The target is a GFA family protein from an unclassified Hyphomicrobium, possibly a single domain of it: MADAFASGGCLCGEVTFTAAAPPIVMSQCHCTDCQRVSGGGHLSVARFKRDDIAIKGQPKTHAIRADSGNVITRHFCPTCGSRLFSETTGRPGIIGVMAGAFDDNSWFQPEMIIFKRSQPLWDITTCDVPGYQTLPPPI

The starting binder is a 115-residue nanobody: QVQLQESGGGLVQPGGSLRLSCAASGSISRLNMMGWYRQPPGKQREWVATITRSGRLIYADSVKGRFAISRDNAKNTVYLQMNDLKPEDTAVYYCNALHLGISSWGQGTQVTVSS

In silico complex, binder last:
């Protein structure tokens, strides 16, 4: 039987997923696209190796070209609208999973907060992790 | 990047116990996650257990109740206590540390469970 680090799905249950291993990175992003996508002041994302995420059901996608030239594909439940996954051509083989989509997300601890220059004043975050005005330096 | 070195592997009979250690070259108290993976013969590496920065412990279903992960920040060491070992636990066990999107791995230690 396959072991799972975590599981989750959309609000209505039609799209579900499991993660076979822990995330590679966990972050919060305040860029204006992330604000629009989340409906709040930031997006909280755990990123995994794509091969560690097994999806059941048929999420719908929407792709957009970012200013970097990369294509960002966002996945959501077509029935209930829940935002679930994101992928970018800039990080091949990596899938982002919305922290709120997990059945138990108590393990989620952002390692960094990015695009703080766009953080709304009403969206107060308190963490003792690195914060960046835009992106962290390349690794 | 932290350097990791596993130790404590060996040959053990079914039902036996082993304790693995993972010594880190630097402070582990600020690392986001540390944990153990294993690679059984002829199979891909699979996740076993995780300890988060805050001390939350998370286990794969196949080892829950038999394995216990712990850490000693003063010694910069993470442990995996493995009890009630079964032949299917045979694998090379790897220590892993994740911090700021960087994943560090040890060289592995062999655990063999056979009668």

The site combines nonpolar target residues with the acidic D3, D104 and E111. On the binder, framework W47 lies against target A4, F5, A21 and P22, M33 of CDR1 against target P23 and M26, and I58 of CDR2 against target F5 and W107. CDR3 reaches target I24, E111, P130 and I139. Numbering is sequential along each chain, not by an antibody scheme.

All structures and outcomes here are computed rather than measured, and real binding may differ. Each variant carries replacements in the template, the best nanobody so far.

## Variant 1

R56L, I58V and G101D together bring a large predicted loss, so the starting design remains the template. There, R56 forms a salt bridge with target D104, I58 touches target F5 and W107, and the G101 backbone hydrogen-bonds to target E111. The variant cannot be placed reliably on the target, leaving the cause unresolved.

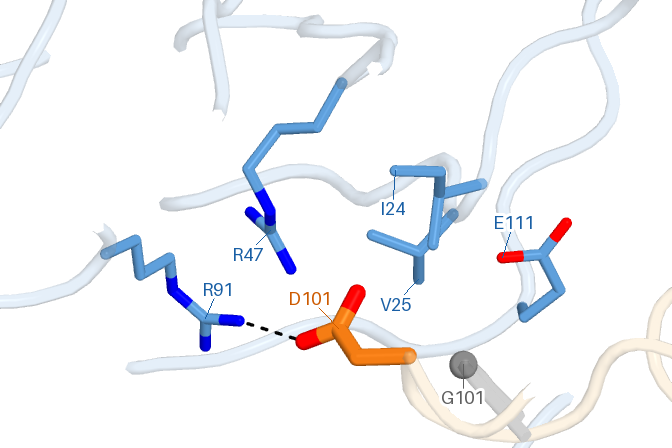
G101D near target I24, V25 and E111, with the old side chain gray, the new one orange and target residues blue. These views use one predicted model apiece and draw its polar contacts as dashes; a bond that most other predictions lack is treated as absent in the text.

## Variant 2

R56L alone ranks better and enters the template. This CDR2 position gives up its salt bridge to target D104 and hydrogen bond to target S106, and the leucine settles against target W107. CDR3 also loses contact with target P130, along with the bond from G101 to target E111. Covering an aromatic ring plausibly outweighs polar interactions that must compete with water.

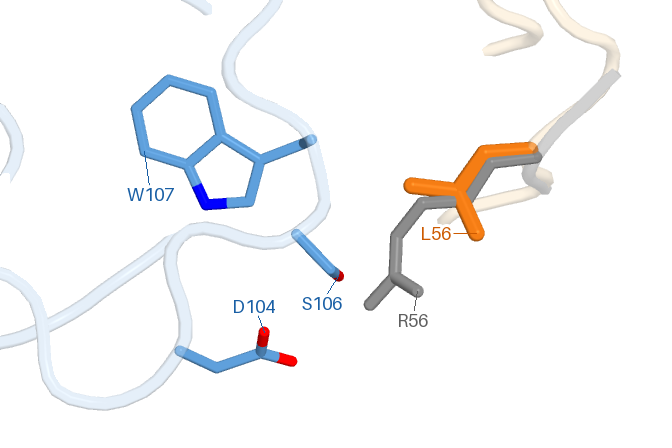
R56L beside target D104, S106 and W107.

## Variant 3

With L56E, the nanobody is predicted to bind more weakly, and leucine stays. Glutamate keeps the contact with target W107 and adds hydrogen bonds to that residue's backbone and to target S106. However, it brings a negative charge close to target D104. Repulsion and the cost of shedding water probably exceed what the new bonds return.

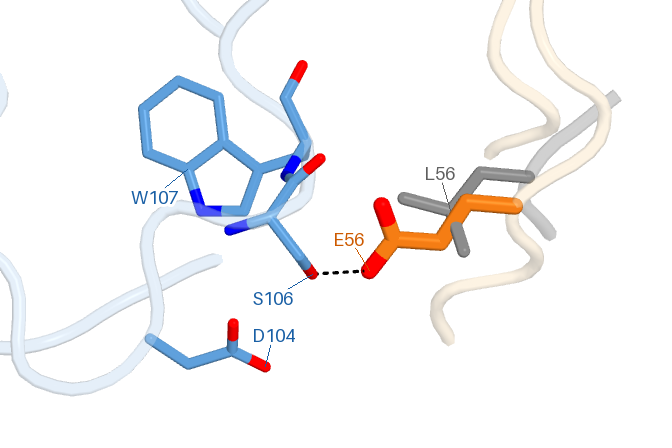
L56E beside target D104, S106 and W107.

## Variant 4

T50I ranks far worse and is dropped. In CDR2, threonine only grazes target P22, whereas isoleucine presses against it. Binder D61 and G101 gain contacts with target D3 and E111 respectively, but W47 loses target A4 and A21. The bulkier side chain may wedge this framework tryptophan away from part of its seat.

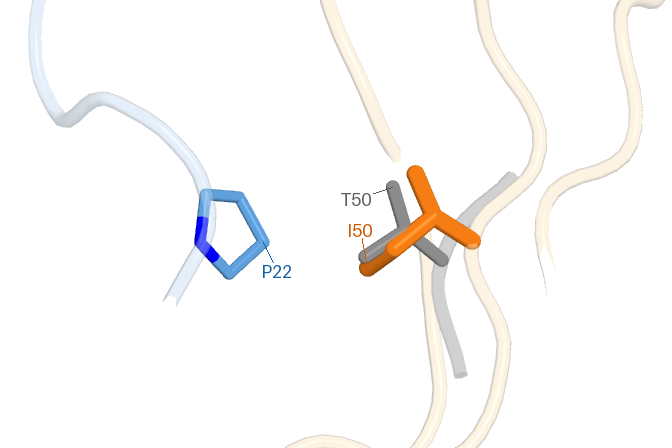
T50I next to target P22.

## Variant 5

Combining M33W, I58D and L100K produces a large predicted loss, and the template stands. In the template, M33 rests on target P23 and M26, I58 on target F5 and W107, and L100 on target E111. No dependable arrangement emerges for the variant. Aspartate would be a poor partner for the aromatic pair, but its effect cannot be separated from the others.

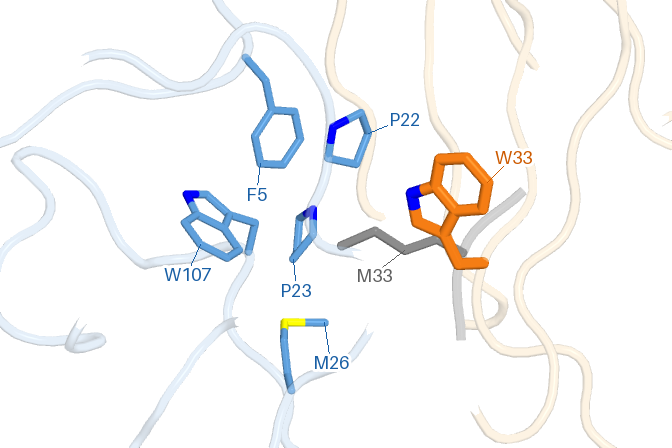
M33W, overlaid on the template's pose, among target F5, P22, P23, M26 and W107.

## Variant 6

The CDR1 replacement N32Y ranks worse and is not kept. Asparagine lies against target E111. Tyrosine retains that contact, reaches target Q109 and hydrogen-bonds to the backbone of target E111. These added contacts do not explain the loss, although accommodating a large ring at this polar spot may carry a cost.

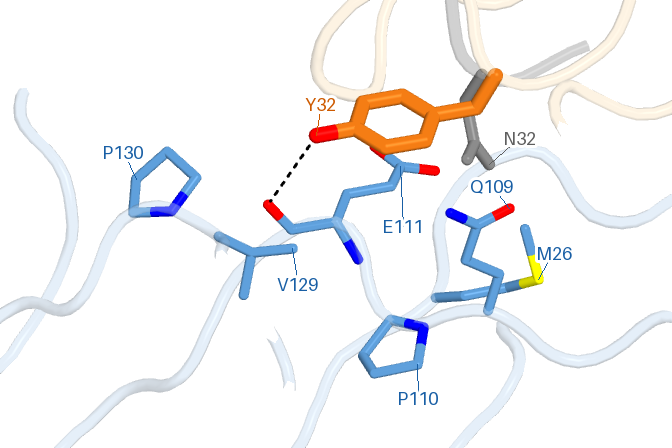
N32Y with nearby target residues, including Q109, P110 and E111.

## Variant 7

A nanobody carrying T52D, L56I and G101P is predicted to bind far more weakly, so the template is unchanged. Beforehand, T52 has no lasting target contact, L56 covers target W107, and G101 skims target I24, V25 and E111. The variant yields no trustworthy pose. Proline could restrict a CDR3 conformation that glycine allows, but any of the replacements may be responsible.

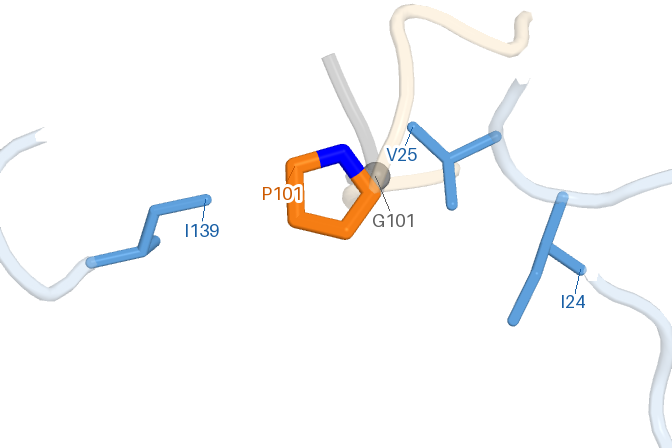
G101P, overlaid on the template's pose, near target I24, V25 and I139.

## Variant 8

N32A, M33F and L98I give a predicted gain, and all three pass into the template. A32 still touches target E111, and I98 still meets target I24. F33 keeps methionine's contacts with target P23 and M26 while extending to target P22, and binder T50 now meets target F5. Aromatic rings pack well against prolines, which makes F33 a plausible contributor, though the credit belongs to the set.

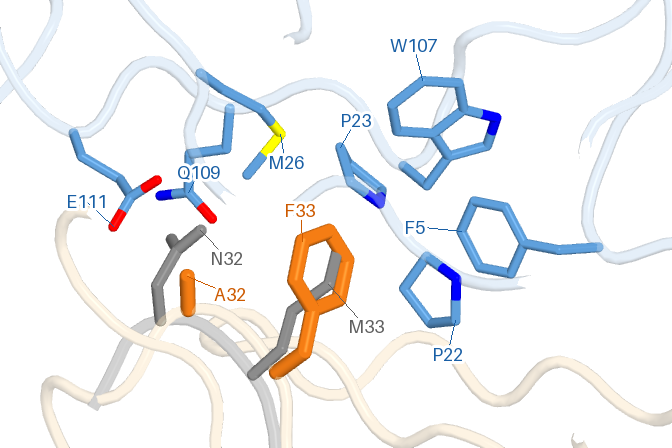
M33F and N32A with target residues including P22, P23, M26 and E111.

## Variant 9

Together, A32S, I98T and H99R rank worse, and none is retained. S32 adds a hydrogen bond to target E111, while R99 loses the one histidine makes there. The smaller, more polar T98 scarcely reaches target I24. Elsewhere, binder I102 gains target I139 and binder T50 loses target F5. Poorer nonpolar packing at target I24 is one possible cause.

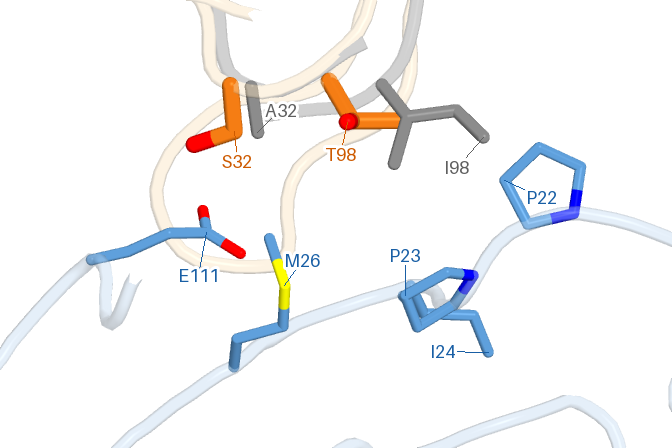
A32S and I98T with target P22, P23, I24, M26 and E111.

## Variant 10

On its own, H99R leaves the ranking about the same, and the template keeps histidine. The hydrogen bond to target E111 gives way to a glancing contact, despite arginine's complementary charge. That bond therefore seems dispensable, which points to A32S, I98T or their combination with R99 in the preceding loss.

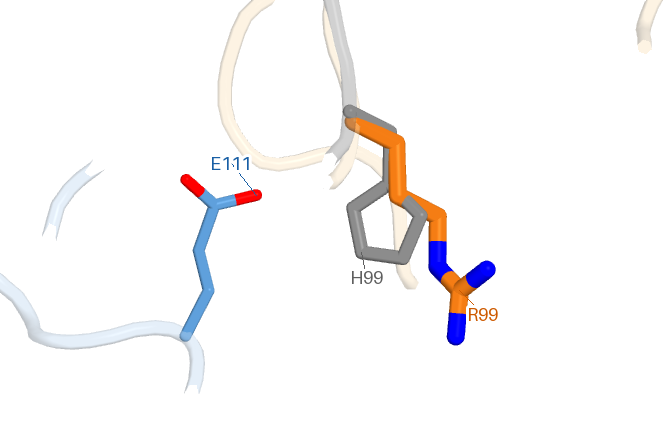
H99R next to target E111.

## Variant 11

Little predicted change follows from L31Y, S54P and I102V, which are not carried forward. Positions 31 and 102 make no persistent target contact before or after replacement. P54 rests against target Q109, which serine only brushes, but the set shows no net benefit.

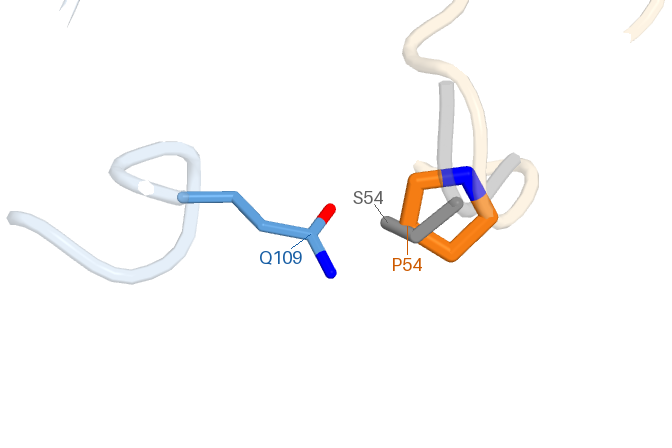
S54P beside target Q109.

## Variant 12

S54P by itself ranks about level with the template, so serine remains. Proline again turns a marginal contact with target Q109 into closer packing. Leaning on this flexible polar side chain apparently adds little.

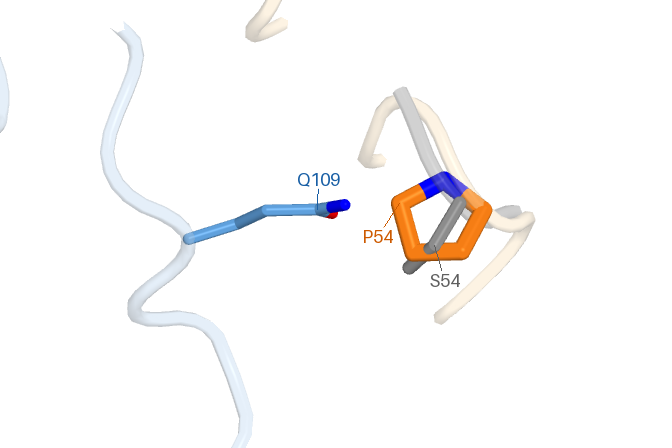
S54P and target Q109 in close-up.

## Variant 13

The pair I58F and L100I brings a predicted loss and is set aside. F58 keeps the contacts with target F5 and W107. I100 preserves the packing and backbone hydrogen bond at target E111 and also reaches target M112. Binder L56, however, loses target W107. The larger ring at 58 may displace its neighbour, though neither replacement is tested alone.

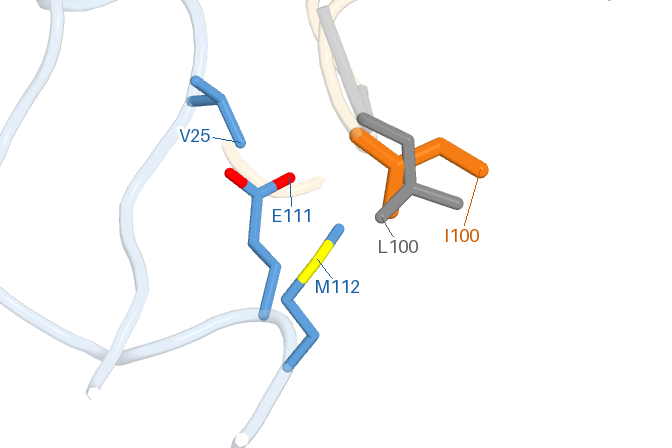
L100I among target V25, E111 and M112.

## Variant 14

R53K makes no appreciable difference to the ranking, and arginine stays. This CDR2 arginine lightly touches target Q109, D128 and V129, while lysine brushes only target Q109. The charge is conserved, and the lost contacts are probably too slight to matter.

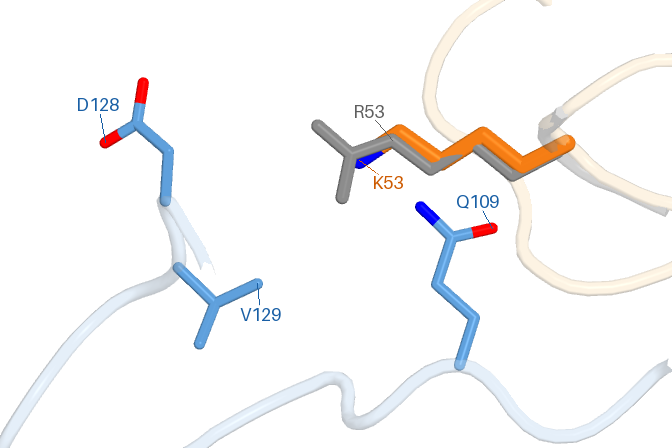
R53K near target Q109, D128 and V129.

## Variant 15

With M34L and S103E, the nanobody is predicted to bind more tightly and becomes the template. Neither residue at 34 engages the target steadily, and nor does S103. E103, however, forms a salt bridge with target K49, and neighbouring I102 gains contact with target I139. The charge pair may anchor this end of CDR3, although an internal effect of L34 cannot be excluded.

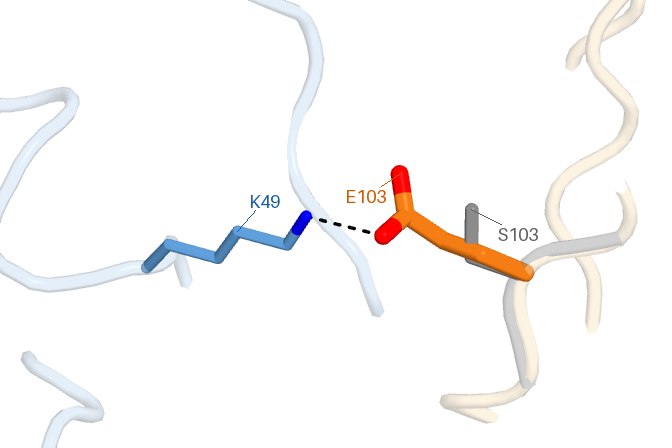
S103E next to target K49.

## The resulting design

Variant 15 is the best overall and ranks far better than the start. It carries N32A, M33F, M34L, R56L, L98I and S103E, and its interface is predicted with confidence.

Its sequence is: QVQLQESGGGLVQPGGSLRLSCAASGSISRLAFLGWYRQPPGKQREWVATITRSGLLIYADSVKGRFAISRDNAKNTVYLQMNDLKPEDTAVYYCNAIHLGIESWGQGTQVTVSS

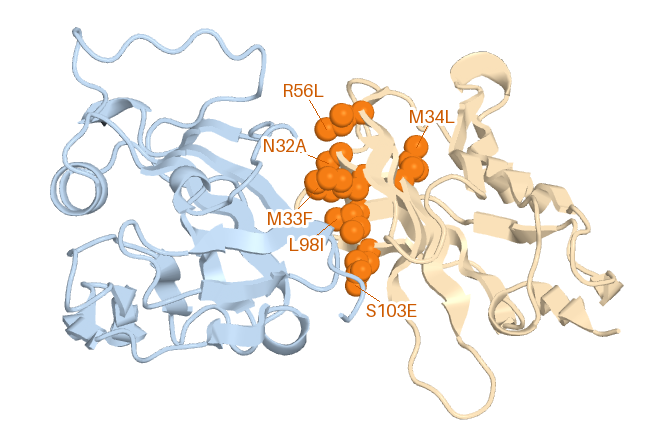
The whole final complex, with the target pale blue, the binder pale orange and side chains that differ from the start as orange spheres.

## What the target asks of a binder

The predictions favor a closely fitted nonpolar core. Binder W47, T50 and F33 cover the target surface around F5, P22, P23 and M26, and I98 meets target I24. Medium-sized aliphatic residues at 56 and 58 suit target W107 and F5. Position 56 gives the clearest evidence, since leucine outranks both arginine and glutamate despite their polar bonds.

Around this core, the favored design holds target D3 through hydrogen bonds from D61 and S62, and target E111 and I24 through the backbones of L100 and G101. It also has a small residue at 32 and an acid at 103 facing target K49, though each arrives with other replacements. Binder positions 31, 53, 54, 99 and 102 tolerate the replacements tried, without benefit.

The predictions disfavor extra bulk at binder positions 50 and 32 and a negative charge at 56, beside target D104. Combined replacements suggest further caution in changing binder I58 or G101, or making 98 polar. Above all, a new contact appears to be worth little here if it disturbs the existing nonpolar packing.